Biochemist: The target is the HicB-like antitoxin of toxin-antitoxin system domain-containing protein from Eubacteriales, or possibly one domain of it: MSLRFEEFLSPLPTGGLEGEIKVGIRVQVHEDTEDGGFYAVTPDVPGCASRGSTKEEAVENFKEAIRFFLIENAH

The starting antibody Fv, numbered sequentially along each chain, is: VH: EVQLLQSGAELVRPGALVKLSCKASGFTFSDYVIHWVKQRPEQGLEWFGWINMDNGNSIYDPKFQGKASITADTSSNTAYLQLSSLTSEDTAVYYCAGLKVPDLRIGYWGQGTSVTVSS VL: DVLMTQTPLSLPVSLGDQASISCRSSQSFLPKNTIEMFEWYLQKPGQSPKLLIYKVSHRASGVPDRFSGSGSGTDFTLKISRVEAEDLGVYYCFQMSKLPSTFGGGTKLEIK

Structure prediction before any mutation:
Amino acid sequence: MSLRFEEFLSPLPTGGLEGEIKVGIRVQVHEDTEDGGFYAVTPDVPGCASRGSTKEEAVENFKEAIRFFLIENAH
Amino acid sequence: EVQLLQSGAELVRPGALVKLSCKASGFTFSDYVIHWVKQRPEQGLEWFGWINMDNGNSIYDPKFQGKASITADTSSNTAYLQLSSLTSEDTAVYYCAGLKVPDLRIGYWGQGTSVTVSS
Amino acid sequence: DVLMTQTPLSLPVSLGDQASISCRSSQSFLPKNTIEMFEWYLQKPGQSPKLLIYKVSHRASGVPDRFSGSGSGTDFTLKISRVEAEDLGVYYCFQMSKLPSTFGGGTKLEIK
Repeated sequence: MSLRFEEFLSPLPTGGLEGEIKVGIRVQVHEDTEDGGFYAVTPDVPGCASRGSTKEEAVENFKEAIRFFLIENAH
Repeated sequence: EVQLLQSGAELVRPGALVKLSCKASGFTFSDYVIHWVKQRPEQGLEWFGWINMDNGNSIYDPKFQGKASITADTSSNTAYLQLSSLTSEDTAVYYCAGLKVPDLRIGYWGQGTSVTVSS
Repeated sequence: DVLMTQTPLSLPVSLGDQASISCRSSQSFLPKNTIEMFEWYLQKPGQSPKLLIYKVSHRASGVPDRFSGSGSGTDFTLKISRVEAEDLGVYYCFQMSKLPSTFGGGTKLEIK
């Protein structure tokens, strides 16, 4: 799986590192003229799409869908 | 108008390498992905993977990851499928197919490229 | 991998018959509020596959209304209300909700 990873790392007092590693997933939100409401999609995983009655709901449902997708395809 | 135009037929020997092309027109870089599909003679369809035509990132069916290499030249809207270490099992028609991301469907298919692996 | 099992493998019909093709997936596709990325294709000899149905039940542009798709979860159906000669060929179901994306094995619609 080809996902974009971004590192946000800072020094620890012990000489190691701490911080966050973030996965960047582009999201597009569109009005669904076929089924009503809105849907969220990504060119990074075109099969992962979610619907919502508002743009905000579609994005929230997309976060859940992409989380399941990543877990299912982590092996 | 969206079109996918694939390269011409290939007749090759076992062990060779072939690189097939799929030129897209009527898409934008950020809006679409290209899928690759194999069909052996009188057999069903097999999905190989896809490539994001904006950033060149690809995802493969693990079964084909050592056999196939999917790349793109985004400046020319062209996707490529490279097949290595060819055997008779690679004799097939290879399709490229396009999905505009907001359309939520594979709406466009190339005409297919025939690859024949013969001694 | 999601296994897509089509039945029947061969469907002999007379023109004007109703036809029904089943596709059963080995897994359901995703959590609540996701869009099921499930499609039906027709392939005629010597031609590329042609999209008939997307998102389970939406007809692609130019597809006659005698074609209908339905289903959810693991059980999906394509129906043709009155088979015409142009409908003959091999039908494939396809999913791209889970990786790898997978096709069914095909159903050949042919004259009795």

Structural biologist: All structures and binding outcomes here are computed, not measured.

Biochemist: Is the mutant with VL Asn33His and VL Leu99Asn predicted to be a stronger or weaker binder than our baseline, the starting design?

Structural biologist: Neither; predicted binding is about equivalent, so the baseline stays. Like the asparagine, VL His33 makes a backbone hydrogen bond with target Arg51 and rests against target Asn61. A bond between backbones needs no particular side chain, which may explain the tolerance. VL Asn99 only grazes target Phe69, where the leucine sat snugly, while VH Asn55 gains a hydrogen bond to target Asp44.

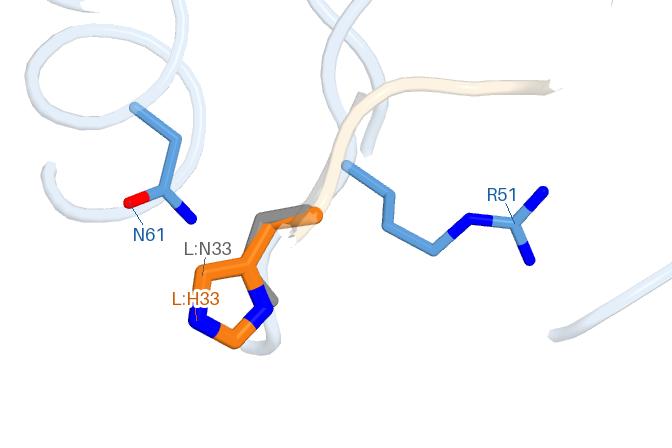
VL Asn33His beside target Arg51 and Asn61, with the old side chain gray, the new one orange and target residues blue. These views use one predicted model apiece and draw its polar contacts as dashes; the text goes by what most predictions agree on, which may be fewer bonds.

Biochemist: Do VH Ser58Leu, VL Met37Phe and VL Tyr54His together impair binding?

Structural biologist: Yes, predicted binding is severely impaired. In the baseline, the VH Ser58 backbone hydrogen-bonds to target Ser2, VL Met37 lies against target Gly47, and VL Tyr54 hydrogen-bonds to target Glu34. A rigid phenyl ring might fit poorly where flexible methionine meets the target's backbone, but the mutant cannot be placed reliably, and no single replacement can be blamed.

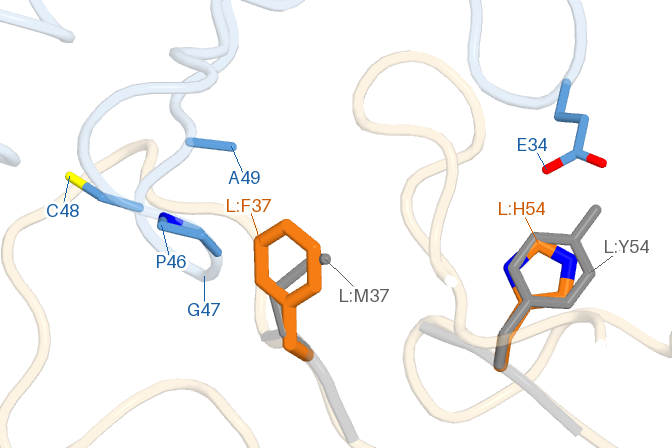
VL Met37Phe and VL Tyr54His, with target Glu34 and Pro46 through Ala49.

Biochemist: Tell me whether combining VH Trp50Val, VH Asn52Tyr and VL Asn33Glu raises binding.

Structural biologist: It doesn't; it lowers predicted binding sharply. VH Trp50 normally covers target Val45 and Pro46, VH Asn52 hydrogen-bonds to the backbone of target Pro43, and VL Asn33 pairs with target Arg51. Shrinking tryptophan to valine could uncover a hydrophobic patch, though that is conjecture given the accompanying replacements and the lack of a trustworthy bound structure.

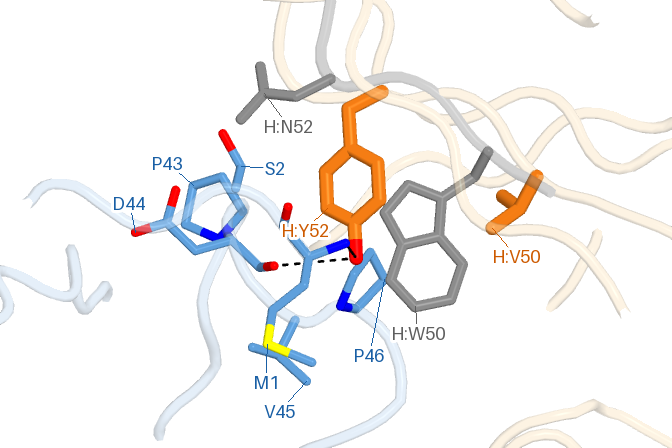
VH Trp50Val and VH Asn52Tyr, with target Met1, Ser2 and Pro43 through Pro46.

Biochemist: Does the mutant with VL Gln27Tyr and VL Tyr54Gln bind more tightly than the baseline?

Structural biologist: No, binding is computed to be weaker. VL Tyr27 hydrogen-bonds to target Glu72, which the glutamine hardly reached. But VL Gln54, in the framework, loses both the tyrosine's hydrogen bond and its close fit with target Glu34. Neighboring VL Lys55 also loses its salt bridge to target Asp35, and VH Trp50 parts from target Val45. The losses seem to outweigh the new bond.

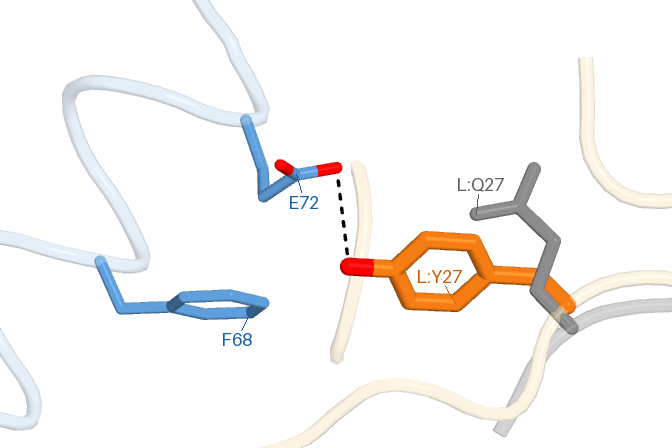
VL Gln27Tyr, with target Phe68 and Glu72.

Biochemist: Should VL Tyr54Thr alone be considered a gain-of-binding mutant?

Structural biologist: No, it is predicted to lose binding, and this time position 54 is isolated. Threonine keeps a hydroxyl but is probably too short to reach target Glu34, and it has no ring to lay against that side chain. This is inferred from the baseline, because the mutant's placement is uncertain.

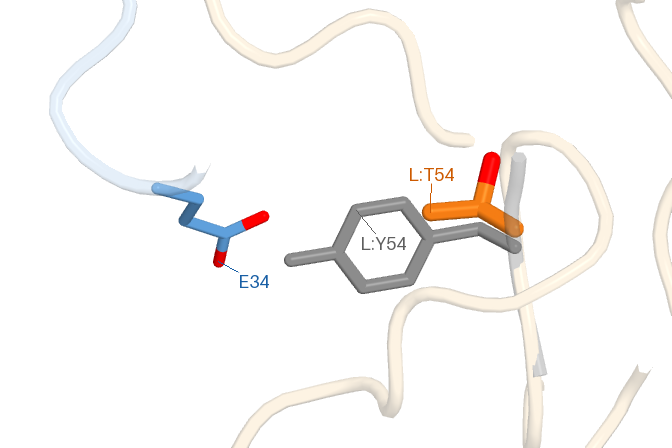
VL Tyr54Thr, with target Glu34.

Biochemist: What would you anticipate from VL Tyr54Val with VL Leu99Ile?

Structural biologist: A decline in predicted binding. VL Ile99 keeps the hydrophobic contact with target Phe69 and adds target Asn73. VL Val54, however, has no lasting hold on the target, and VL Lys55 loses its salt bridge to target Glu34. Contacts around VH Asn52 shift too, but the result fits the idea that target Glu34 is best served by the tyrosine.

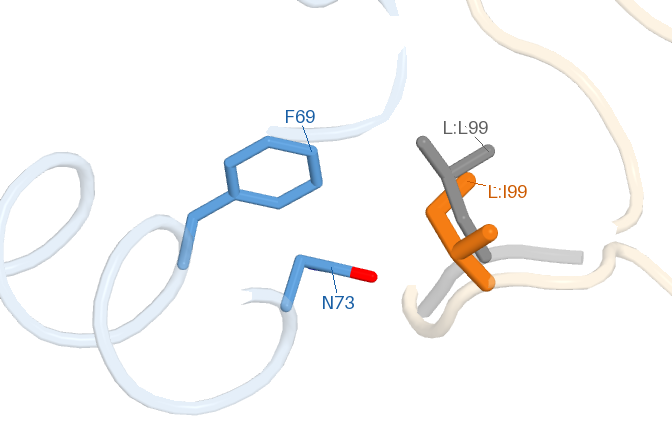
VL Leu99Ile, with target Phe69 and Asn73.

Biochemist: Which describes the mutant with VH Val33Ile, VH Leu104Ala and VL Leu30Tyr: a stronger binder or a weaker one?

Structural biologist: A weaker one, by prediction. VH Ile33 still meets target Pro46, and VL Tyr30 reaches target Phe68 and Phe69 where the leucine had no consistent contact. But VH Leu104 lay across Tyr39 and Val41 on a target strand, and alanine only brushes that valine. This lost hydrophobic cover may be the cost, although VL Lys55 also lets go of target Asp35, and VH Trp50 of target Val45.

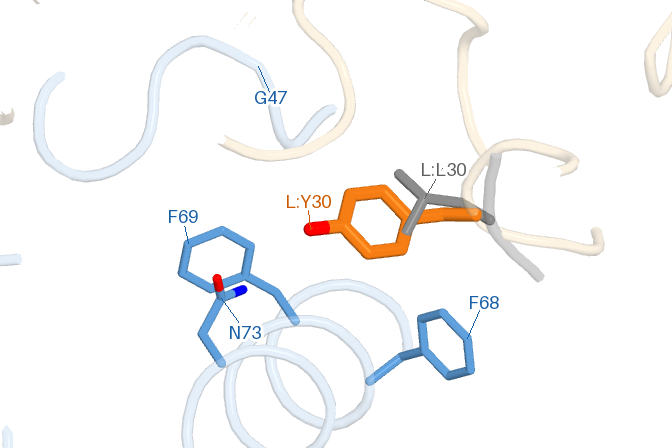
VL Leu30Tyr, with target Gly47, Phe68, Phe69 and Asn73.

Biochemist: Does VL Ser97Tyr impair binding?

Structural biologist: No, predicted binding is left about intact, and the baseline stays. Serine and tyrosine alike only skim target Gly47 and Phe69, so the ring apparently adds little. Elsewhere, VH Arg105 gains a salt bridge to target Glu34, while VH Asn52 loses its bond to the backbone of target Pro43.

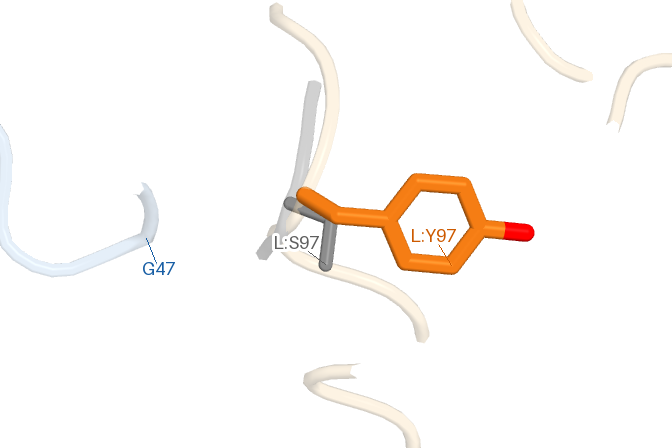
VL Ser97Tyr, with target Gly47.

Biochemist: Say whether VH Asn52Arg, VH Ser58Tyr and VL Asn33Thr together raise binding.

Structural biologist: They don't; they lower it in the prediction. VH Tyr58 and VL Thr33 retain backbone bonds to target Ser2 and Arg51, respectively. VH Arg52 exchanges the hydrogen bond to target Pro43 for a salt bridge to target Asp44, but brings its positive charge close to target Arg26. That repulsion may outweigh the new pairing, though the arginine isn't tested alone.

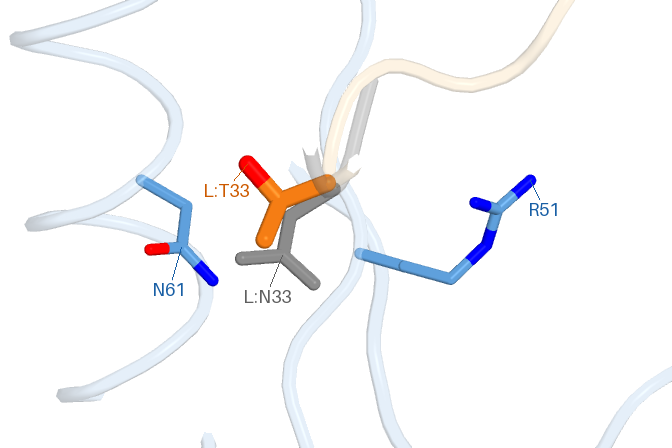
VL Asn33Thr, with target Arg51 and Asn61.

Biochemist: With VH Pro102Glu and VL Asn33Lys, does the antibody bind more tightly?

Structural biologist: No, modelled binding is essentially unchanged, so neither is kept. VH Glu102 preserves the proline's contact with target His30 and its backbone bond to target Tyr39. VL Lys33 keeps the contacts with target Arg51 and Asn61 and adds a salt bridge to target Glu57. Such bridges often yield little when water competes for the charges, which could apply here.

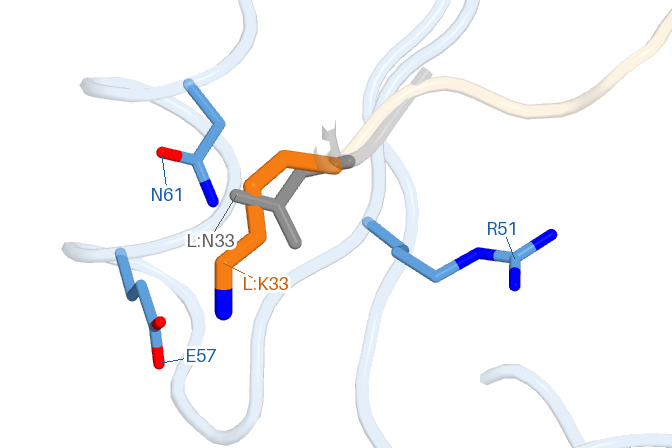
VL Asn33Lys, with target Arg51, Glu57 and Asn61.

Biochemist: Would you count VH Leu104His with VL Thr34Gly as a gain of binding?

Structural biologist: No, it shows a large predicted loss. Histidine puts a polar ring where leucine met target Tyr39 and Val41. Glycine removes the side chain resting on target Ala65 and may loosen CDR-L1. Either could matter, but there is no dependable model of this complex to separate them.

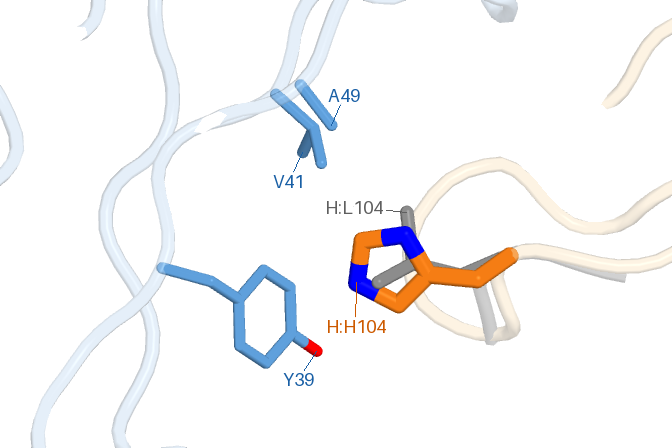
VH Leu104His, with target Tyr39, Val41 and Ala49.

Biochemist: What outcome would you expect from VL Pro31Val with VL Lys98Asn?

Structural biologist: A predicted improvement, so this mutant becomes the baseline. VL Val31 stays against target Phe68 but gives up the proline's contact with target Ala65. VL Asn98 loses the lysine's salt bridge to target Glu72 and scarcely reaches target Asn73. These local changes don't explain the gain. It may arise farther away, where VH Asn52 switches its hydrogen bond from target Pro43 to target Asp44, and VH Asn55 joins it.

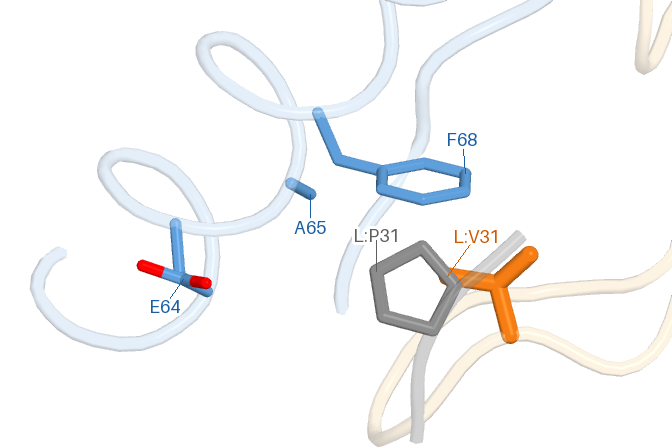
VL Pro31Val, with target Glu64, Ala65 and Phe68.

Biochemist: On that baseline, do VH Ile59Tyr, VL Val31Arg and VL Thr34Val make a stronger or weaker binder?

Structural biologist: A stronger one, as computed, and all three are carried forward. VH Tyr59 still lies against target Met1, and VL Arg31 against target Phe68. VL Val34, like the threonine in the preceding baseline, only lightly contacts target Ala49, Ser50 and Ala65. VH Ser58 gains a hydrogen bond between its backbone and that of target Ser2. The larger tyrosine and arginine may cover their partners better, but the credit can't be divided.

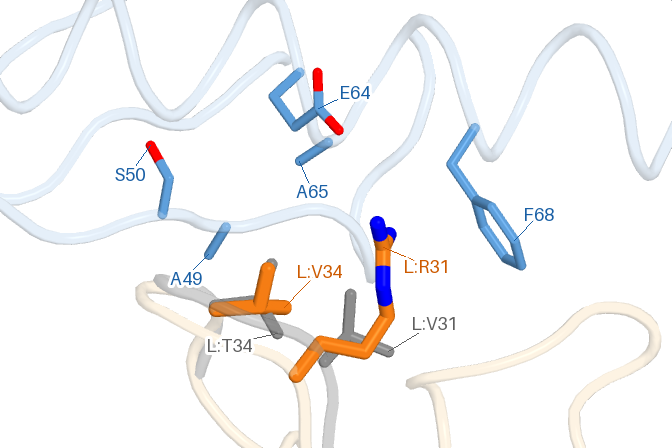
VL Thr34Val and VL Val31Arg, with target Ala49, Ser50, Glu64, Ala65 and Phe68.

Biochemist: Does VH Leu99Gln impair binding?

Structural biologist: No, it improves predicted binding and joins the baseline. Leucine simply leaned on target Pro46, whereas glutamine hydrogen-bonds to its backbone. Proline's backbone offers a carbonyl but no NH, so the glutamine amide probably helps as a donor. VH Asn57, VH Val101 and VL Asn98 also gain contact with target Ser2, Thr42 and Phe68, respectively, while VH Leu104 eases off target Val41 and VL His58 off target Glu34.

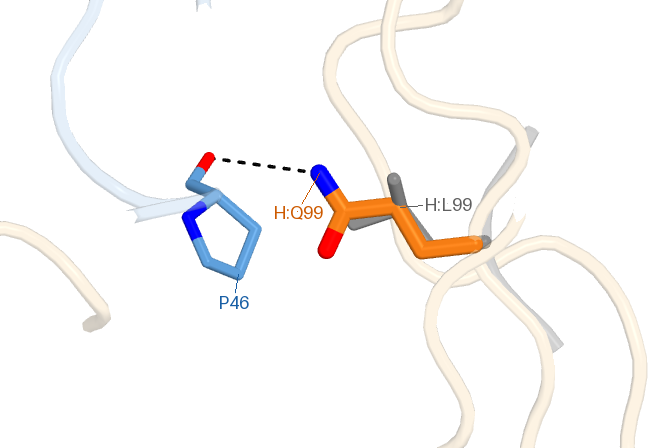
VH Leu99Gln, with target Pro46.

Biochemist: Tell me whether VH Gln99Leu with VL Ile35Asp raises binding.

Structural biologist: It doesn't; predicted binding falls steeply. Restoring leucine forfeits the hydrogen bond to target Pro46. VL Asp35 keeps the backbone bond with target Ala49 and forms a salt bridge to target Arg51, but loses isoleucine's contact with target Tyr39. VL Lys55 now sits near the like charge of target Arg51 and loses its bridge to target Glu34, against which VL Tyr54 no longer nestles. The reversion likely explains part of the fall, and a charge in a hydrophobic spot may explain the rest.

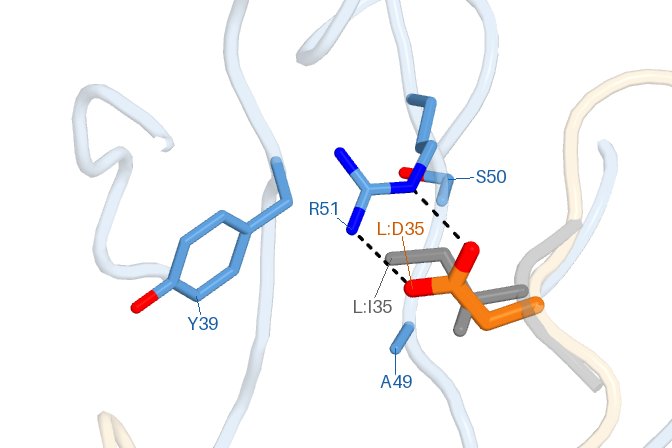
VL Ile35Asp, with target Tyr39, Ala49, Ser50 and Arg51.

Biochemist: Which design is best overall?

Structural biologist: The one carrying VH Ile59Tyr and Leu99Gln with VL Pro31Arg, Thr34Val and Lys98Asn. It has a confidently modelled interface and is predicted to bind far better than the start. Its sequence is: VH: EVQLLQSGAELVRPGALVKLSCKASGFTFSDYVIHWVKQRPEQGLEWFGWINMDNGNSYYDPKFQGKASITADTSSNTAYLQLSSLTSEDTAVYYCAGQKVPDLRIGYWGQGTSVTVSS VL: DVLMTQTPLSLPVSLGDQASISCRSSQSFLRKNVIEMFEWYLQKPGQSPKLLIYKVSHRASGVPDRFSGSGSGTDFTLKISRVEAEDLGVYYCFQMSNLPSTFGGGTKLEIK

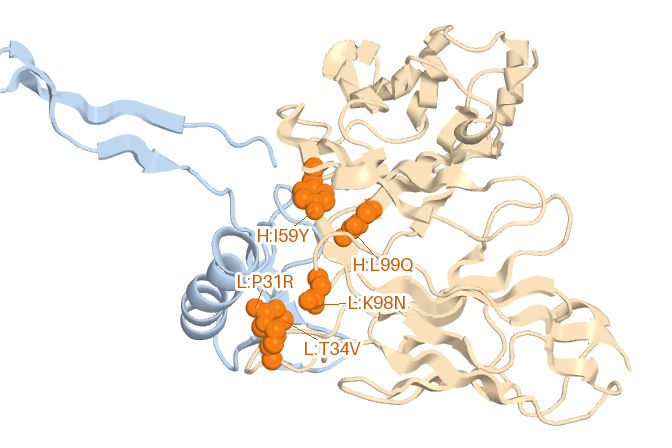
The whole final complex, with the target pale blue, the binder pale orange and side chains that differ from the start as orange spheres.

Biochemist: So what does this target want from a binder?

Structural biologist: At the target's acidic Asp32, Glu34 and Asp35, the predictions favor keeping VL Tyr54, with its ring and far-reaching hydroxyl, beside positive VL Lys55. Along the target's Pro43 to Pro46 loop, they favor aromatic cover from VH Trp50 and neutral hydrogen-bonding amides at VH 52, 55 and 99, with VH Gln99 the clearest individual gain. Around target Tyr39, they favor hydrophobic side chains such as VH Leu104 and VL Ile35.

Backbone bonds from VH 58, VH 102, VL 33 and VL 35 also carry the interface, and VH 102 and VL 33 tolerate some quite different side chains. VH Tyr59 on target Met1, VL Arg31 and Asn98 on target Phe68, and VL Val34 on target Ala65 are supported only in combinations.

The predictions argue against shortening VL Tyr54 and, less certainly because other replacements came along, against shrinking VH Trp50, a small or polar residue at VH 104, aspartate at VL 35, or positive charge near target Arg26. They favor preserving hydrophobic cover and adding neutral hydrogen bonds over simply adding salt bridges.